This case concerns a STAS domain-containing protein from Bacillota, perhaps only one domain of it, with the sequence: MMKINVCNLDRFFQVVNSCEHPVKLVVSETSAEDLRGNVFVQNLLKDMQDGFTELNIETENSVDAMSLLRFMMEDGKNPEGCKDASLVTAA
The binder was a nanobody, numbered sequentially along its chain, and it began as: QVQLVESGGGLVQAGGSLRLSCAASGFTSSFYRMAWYRQAPGKEREWVAAIINAIPNPKYADSVKGRFTISRDNAKNTVYLQMNSLKPEDTAVYYCYVRSYNRYWGQGTQVTVSA

Computed backbone of the complex, before any changes:
């Protein structure tokens, strides 16, 4: 399990969607959701974003893990560029 | 079947506090967003606060920031709205809303704040 603080969720999900193995968001001790191609989960997270978003991620594949770590290092270079996700609306 | 049951509304003087609860049952999904909306007489329903069960970052409407706190108890599938420093302008019917793959509304609970 890795904790990731994500600034650019759009780019994060692009990297996640390109992974060949599950990239799971840990929801509780007993449940996790594969983020790859999960438009519903991805959109709800983006709608709630306000600055950095802390995610608990599980991946069992070392190539995918390296892709996520590389994203994290590049995403952290411009913290002032974090989007303000102020679009929480009805529905 | 999904059920949302709100409680905790009532009459309170300005400056007082109330805690609303929304108990949810019947969900099959482990990922969802819970929110509170409110509707004052003659006005449109407006969003108040929201929280996703997988992340710790709640979000608030500007009109309630610093006064209201949304929180959750995952063991009970319950979300709370702690309302402090209440104003007459907070008078409304408060609705619990859950977005899973489907959208669910509670029946509403009345909050009345007297001057």
């Amino acid at each position: 399990m890795m904790k990731i603080n994500v600034c650019n969720l759009d780019r994060f999900f692009q990297v996640v969607n390109s992974c060949e193995h599950p990239v799971k968001l840990v929801v509780s001790e007993t449940s996790a959701e594969d983020l790859r191609g999960n438009v519903f989960v991805q959109n709800l997270l983006k709608d709630m974003q306000d600055g950095f978003t802390e995610l608990n991620i599980e991946t069992e594949n070392s190539v995918d893990a390296m892709s996520l770590l590389r994203f994290m290092m590049e995403d952290g270079k411009n913290p002032e560029g974090c989007k303000d996700a102020s679009l929480v609306t009805a529905a | 079947q999904v059920q949302l049951v709100e409680s905790g509304g009532g009459l309170v003087q300005a400056g007082g506090s109330l805690r609303l609860s929304c108990a949810a049952s019947g969900f099959t999904s482990s990922f969802y967003r819970m929110a509170w909306y409110r509707q004052a007489p003659g006005k449109e329903r407006e969003w108040v606060a929201a929280i996703i069960n997988a992340i710790p970052n709640p979000k608030y409407a500007d009109s309630v920031k610093g006064r209201f706190t949304i929180s959750r108890d995952n063991a009970k599938n319950t979300v709370y709205l702690q309302m402090n420093s209440l104003k007459p302008e907070d008078t409304a019917v408060y609705y619990c809303y859950v977005r899973s793959y489907n959208r669910y509304w509670g029946q509403g609970t009345q909050v009345t704040v007297s001057a």

Everything said here about structure and binding rests on computational prediction; none of it was measured in a laboratory.

The site on the target combined a greasy helix face (Phe40, Val41, Leu44, Leu45 and Met48, with Asp47 among them) with strand residues such as Leu25, Val27, Glu33 and Glu54, and a loop running from Thr89 to Ala91. In the starting model, the binder's CDR1 supplied Ser30, hydrogen-bonded to the target's Glu33; Phe31, resting on Glu33, Val41, Leu44 and Leu45; and Arg33, which lay against Leu44 and Met48 and hydrogen-bonded to the backbone of Ala91. From CDR2, Ile52 covered Leu44, Leu45 and Met48, while Lys59 lay on Met48. From CDR3, Arg99 covered Phe40 and Leu44 and also hydrogen-bonded to the backbone of Ala91, with Tyr101 beside it on Phe40. This design served as the first baseline.

The first round looked at Arg99Lys/Tyr101Phe, two CDR3 mutations made together; the predicted call was reduced binding, and the baseline stayed. Arg99 had covered the target's Phe40 and Leu44 and bonded to Ala91, while Tyr101 had leaned on Phe40. The new side chains could not be placed reliably. Lysine keeps the charge but not arginine's broad, flat head, which may have mattered here, though the pair could not be separated.

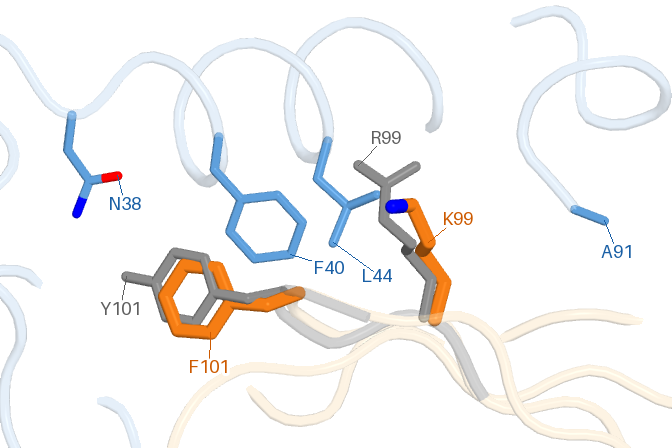
Close-up of Arg99Lys/Tyr101Phe, with the old side chains in gray, the new ones in orange and the target's Asn38, Phe40, Leu44 and Ala91 in blue. These views use one predicted model apiece and draw its polar contacts as dashes; the discussion ignores those that don't recur across predictions.

The likely effect of Phe31Val, in CDR1, was that binding got weaker, so the mutation was not kept. Phe31 had spread its ring over the target's Glu33, Val41, Leu44 and Leu45. Valine is also greasy but much smaller, and may have covered less of that surface in this background. The model gave no dependable position for it, so its actual contacts remained unknown.

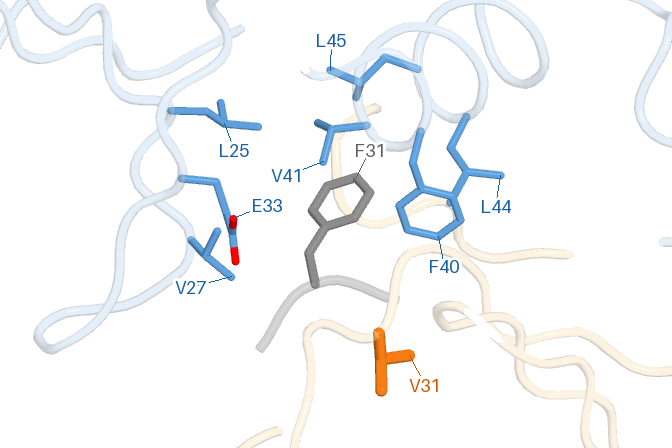
Close-up of Phe31Val, the variant laid onto the earlier design's pose, near the target's Leu25, Val27, Glu33, Phe40, Val41, Leu44 and Leu45.

Arg99Lys was then tried alone. Seemingly, this variant's predicted affinity for the target was lower than the baseline's, and Arg99 was retained. Its packing on the target's Phe40 and Leu44 and its hydrogen bond to the backbone of Ala91 had no reliably modelled replacement. With the charge conserved, the shape of the arginine head is the likelier difference. The round showed that this mutation was unfavorable by itself; it left the part played by Tyr101Phe open.

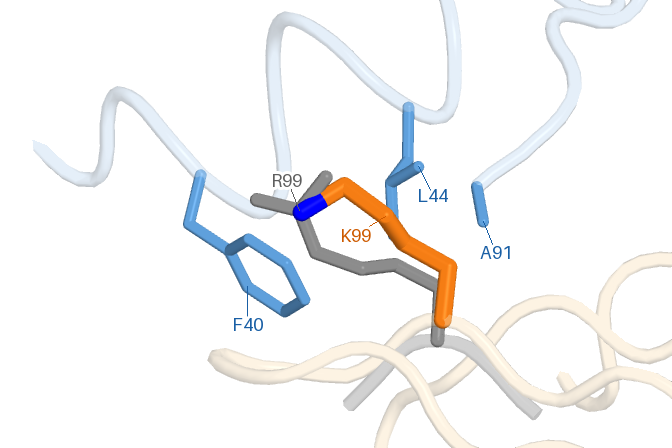
Close-up of Arg99Lys near the target's Phe40, Leu44 and Ala91.

The Lys59Ser/Ser100Ala form of the binder was predicted to grip the target less tightly, and the baseline was unchanged. Lys59, in CDR2, had laid its long chain on the target's Met48; Ser100, in CDR3, had only grazed Phe40. Neither replacement settled into a trustworthy position. Serine is short and uncharged, so it probably could not stand in for lysine, but the two mutations were not tested apart.

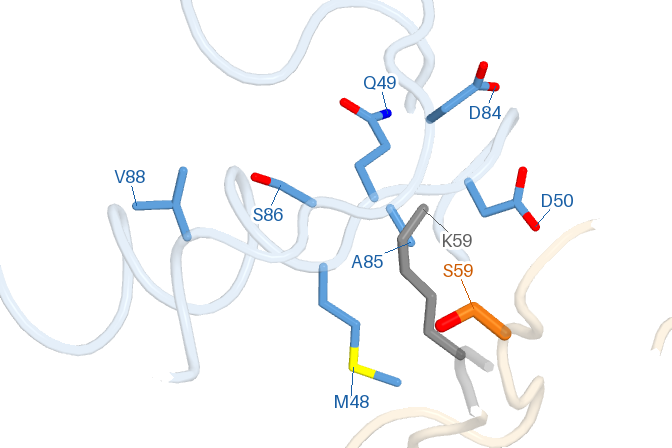
Close-up of Lys59Ser near the target's Met48, Gln49, Asp50, Asp84, Ala85, Ser86 and Val88.

The modelled outcome of Arg33His, in CDR1, was a destabilized complex with the target, and Arg33 remained. That arginine had reached across the target's Leu44 and Met48 to hydrogen-bond with the backbone of Ala91. Histidine is shorter and usually carries little charge near neutral pH, which may explain the loss. No confident placement was available to show what it touched instead.

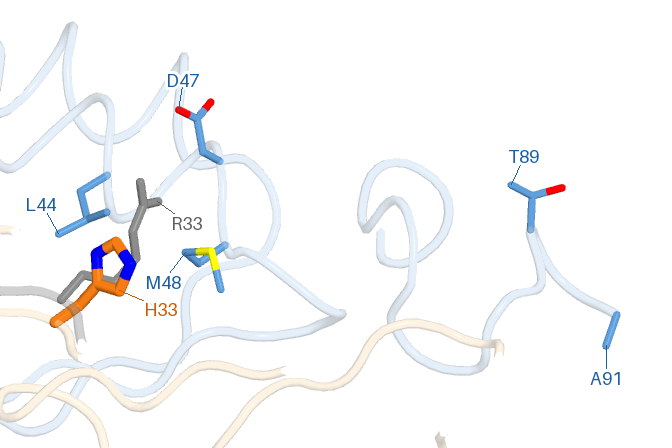
Close-up of Arg33His near the target's Leu44, Asp47, Met48, Thr89 and Ala91.

Another round looked at Asn53Glu, in CDR2; the predicted call was a large reduction in binding, and the mutation was dropped. Asn53 had made only slight contact with the target's Val27. Glutamate adds a full negative charge, and placing it beside a greasy valine was probably costly. The new side chain had no well-defined position, so the size of the drop could not be traced to any particular contact.

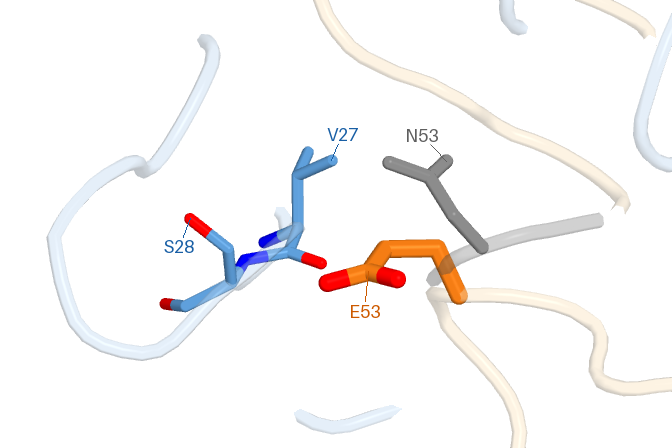
Close-up of Asn53Glu near the target's Val27 and Ser28.

The likely effect of Pro58Ile/Tyr101Gly was that binding got much weaker, and neither mutation was carried forward. Pro58, in CDR2, had skimmed the target's Met48, whereas Tyr101, in CDR3, had rested its ring on Phe40. Glycine has no side chain with which to replace that ring, a plausible part of the loss. With both positions altered and neither resolved in the model, the blame could not be divided.

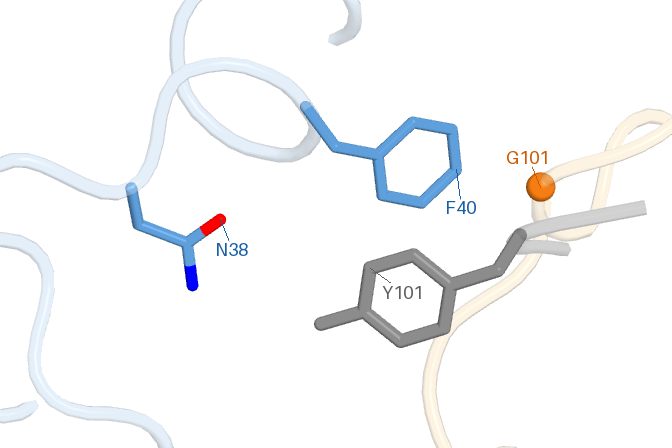
Close-up of Tyr101Gly near the target's Asn38 and Phe40.

In the next round, position 33 received a lysine. Seemingly, the Arg33Lys variant's predicted affinity was higher than the baseline's, and it became the new baseline. Lys33 still lay along the target's Leu44 and Met48, although the hydrogen bond to Ala91 was gone. Elsewhere, Lys59 gained one to the backbone of Asp47, while Trp47 lost its packing on Val88. A long, positively charged chain appears to suit this spot, but the contacts alone do not show why lysine surpassed arginine.

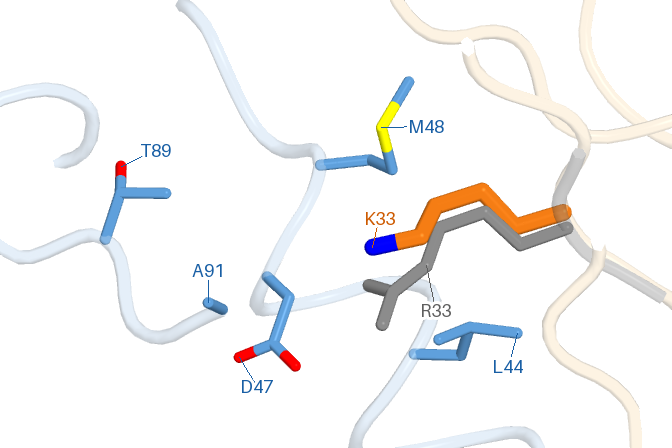
Close-up of Arg33Lys near the target's Leu44, Asp47, Met48, Thr89 and Ala91.

The Ile51Thr/Ser100Ala form of the binder was predicted to grip the target more tightly, and both mutations entered the baseline. Residue 51, in CDR2, brushed the target's Met48 before and after; residue 100, in CDR3, did the same with Phe40. With the listed contacts unchanged, the interface offers no explanation, and the benefit belongs to the pair rather than to either member.

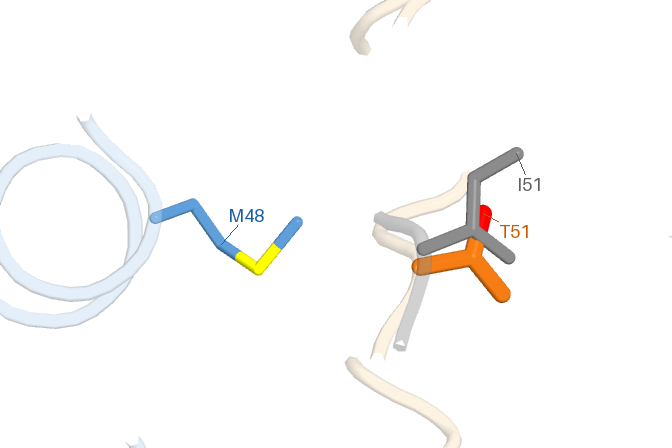
Close-up of Ile51Thr near the target's Met48.

The modelled outcome of Thr51Tyr was a destabilized complex, so Thr51 stayed. Tyrosine's large ring still only brushed the target's Met48. Ile55 gained packing on Leu45, but Lys59 lost its hydrogen bond to the backbone of Asp47. The added bulk bought almost no direct contact and may have disturbed neighboring residues.

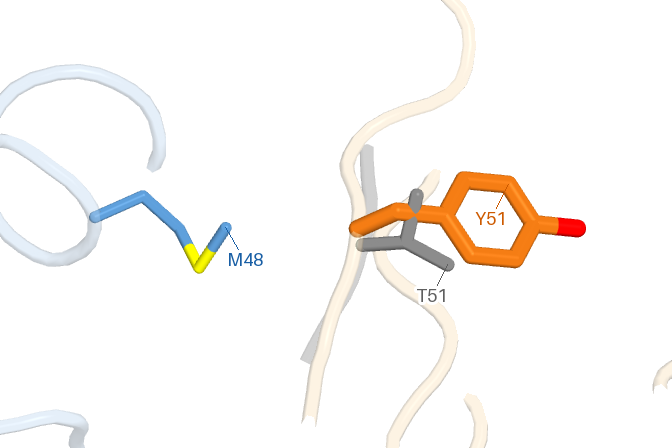
Close-up of Thr51Tyr near the target's Met48.

Ser30Asp, in CDR1, was looked at next; the predicted call was reduced binding, and the baseline held. Ser30 had hydrogen-bonded to the target's Glu33. Asp30 bonded to and packed against the target's Ser31 instead, and neighboring Phe31 lost its contact with Glu33. Aspartate and glutamate are both normally negative, so repulsion is a reasonable explanation.

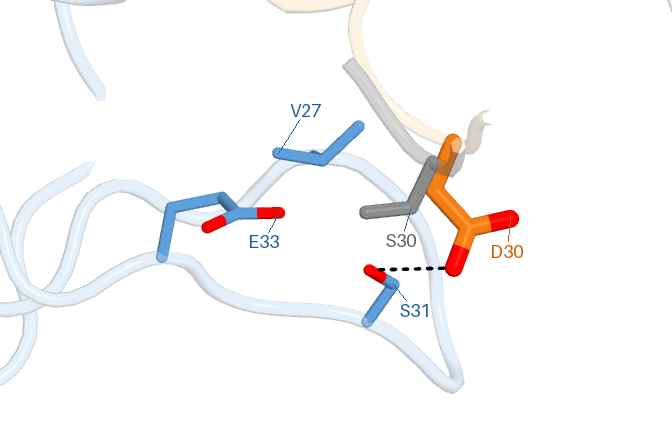
Close-up of Ser30Asp near the target's Val27, Ser31 and Glu33.

The likely effect of Asn57Asp, in CDR2, was that binding got much weaker, and Asn57 was kept. It had barely met the target's Met48, and Asp57 made no steady contact at all. Ile55 gained packing on Leu45, and Lys59 on Asp50, yet the prediction fell sharply. An extra negative charge near an acidic part of the target may have been unwelcome, but the contacts do not account for so large a drop.

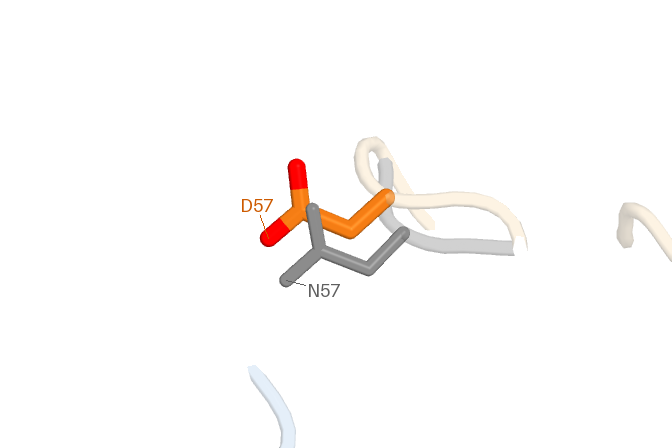
Close-up of Asn57Asp, with no target residue close enough to be drawn.

Pro56Ile was also in CDR2. Seemingly, this variant's predicted affinity was far lower than the baseline's, and the proline remained. Pro56 had packed on the target's Glu54. Ile56 covered Lys3 as well and formed a backbone-to-backbone hydrogen bond with Glu54, while Asn57 gained contacts with Thr53 and Glu54. But the whole pose shifted: Phe31 left Glu33 and Phe40, and Lys59 lost its bond to Asp47. Isoleucine's greater bulk may have favored this rearrangement, whose local gains apparently did not repay the losses.

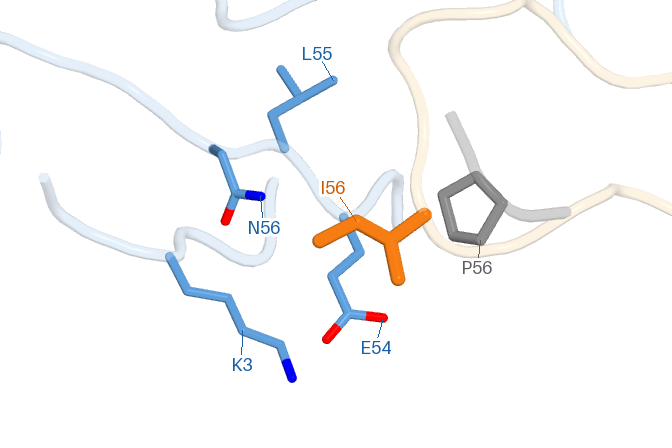
Close-up of Pro56Ile near the target's Lys3, Glu54, Leu55 and Asn56.

The Lys59His/Ala100Leu form of the binder was predicted to grip the target far less tightly, and the baseline stood. Lys59 had packed on the target's Met48 and hydrogen-bonded to the backbone of Asp47 and Gln49. His59 found new partners in Asp50, Phe52 and Thr53, and Lys33 formed a salt bridge with Asp47. Yet the pose moved, costing Ser30 its bond to Glu33 and Phe31 its packing on Glu33 and Phe40. Leu100 still only grazed Phe40. Lost CDR1 contacts may have outweighed the new polar ones; the model does not say which mutation caused the shift.

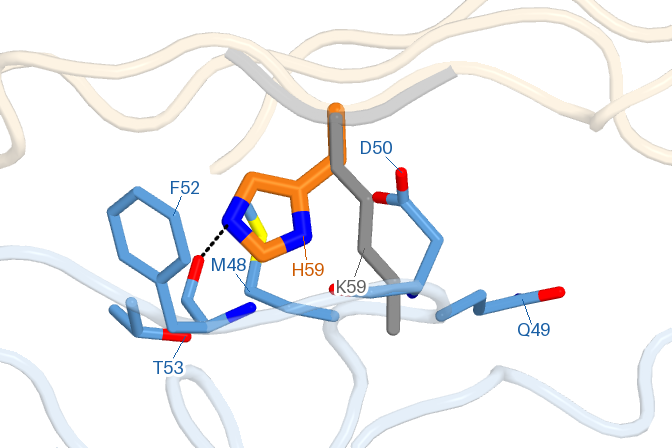
Close-up of Lys59His, the old binder laid onto the new pose, near the target's Met48, Gln49, Asp50, Phe52 and Thr53.

Phe31Val returned, now alongside Lys33, Thr51 and Ala100. Its modelled outcome this time was a stabilized complex with the target, and Val31 joined the baseline. Phe31 had touched the target's Leu25, Glu33, Phe40, Val41, Leu44 and Leu45; Val31 kept only Glu33 and Val41, while Ile55 gained packing on Leu45. Valine's smaller size may fit better in the altered surroundings, but the contacts do not explain the reversal from the earlier round.

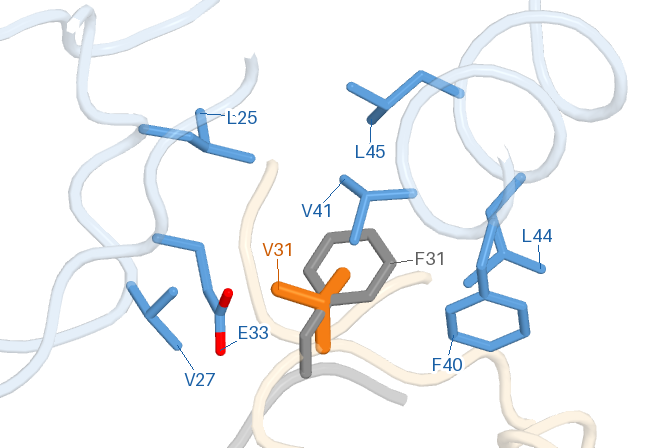
Close-up of Phe31Val near the target's Leu25, Val27, Glu33, Phe40, Val41, Leu44 and Leu45.

A further round looked at Ser30Ile; the predicted call was enhanced binding, and the mutation was adopted. Serine's hydrogen bond to the target's Glu33 disappeared, but Ile30 packed across Ser31, Ala32 and Glu33. Val31 gained a backbone hydrogen bond to Glu33, Tyr37 gained one to the backbone of Thr89, and Asn53 packed on Val27, although Ala54 no longer did. The larger, greasier side chain probably repaid the lost polar contact by covering more surface.

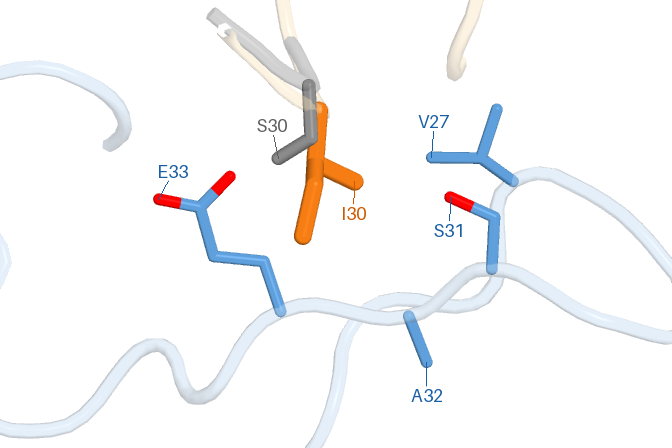
Close-up of Ser30Ile near the target's Val27, Ser31, Ala32 and Glu33.

The likely effect of Ala50Gly, in CDR2, was that binding became neither clearly stronger nor clearly weaker, so Ala50 was retained. Alanine's packing on the target's Met48 dwindled to a light touch. Lys33 also lost its hydrogen bond to the backbone of Thr89, and Tyr97 its bond to that of Ala90. Removing one small methyl group may matter little, but the lost bonds sit awkwardly with a neutral prediction.

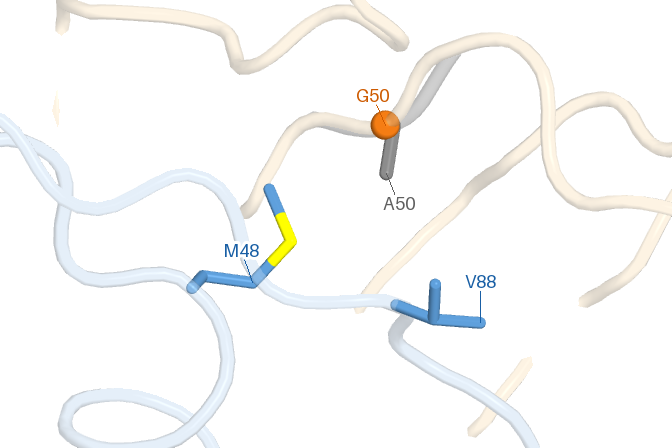
Close-up of Ala50Gly near the target's Met48 and Val88.

The overall best was therefore the Ser30Ile baseline, which also carried Phe31Val, Arg33Lys, Ile51Thr and Ser100Ala, and was predicted to bind far better than the starting nanobody: QVQLVESGGGLVQAGGSLRLSCAASGFTSIVYKMAWYRQAPGKEREWVAATINAIPNPKYADSVKGRFTISRDNAKNTVYLQMNSLKPEDTAVYYCYVRAYNRYWGQGTQVTVSA

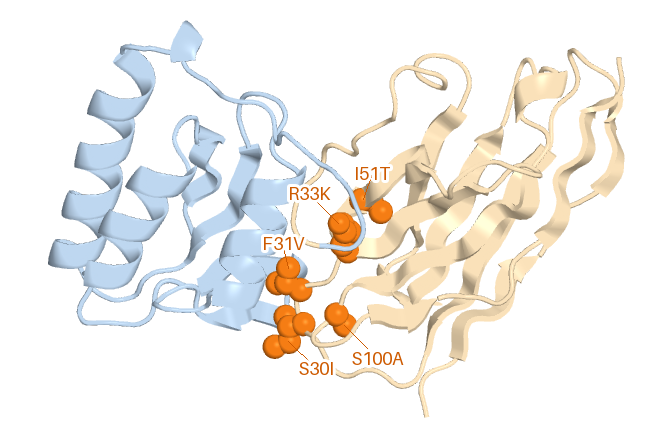
The whole final complex, target in pale blue and binder in pale orange, with the side chains that differ from the start shown as orange spheres.

What the predictions favor for this target is a binder with a compact, greasy CDR1 edge and well-placed long side chains around it. Position 30 did best with isoleucine against Ser31, Ala32 and Glu33, and poorly with aspartate. Position 31 favored valine only in the later background, so that preference depends on its neighbors. Position 33 called for a long, positive chain, with lysine ahead of arginine and histidine behind both. Position 99 favored arginine over lysine, even though both are positive.

In CDR2, Ile52 covered the helix and Lys59 reached the backbones of Gln49 and Ala85, but Ile52 was never varied, and Lys59 was changed only alongside residue 100. Tyr37 and Tyr97, also untested, bonded to the backbone of the Thr89–Ala91 loop. Pro56 was best left alone, position 51 did not reward a large ring, and position 50 accepted alanine or glycine about equally. The value of Tyr101 remains unsettled, because it was never altered alone.

The clearest thing to avoid is added negative charge: acids at positions 30, 53 and 57 were all predicted to weaken binding, the latter two severely. New contacts are also a poor guide if gaining them shifts the whole pose.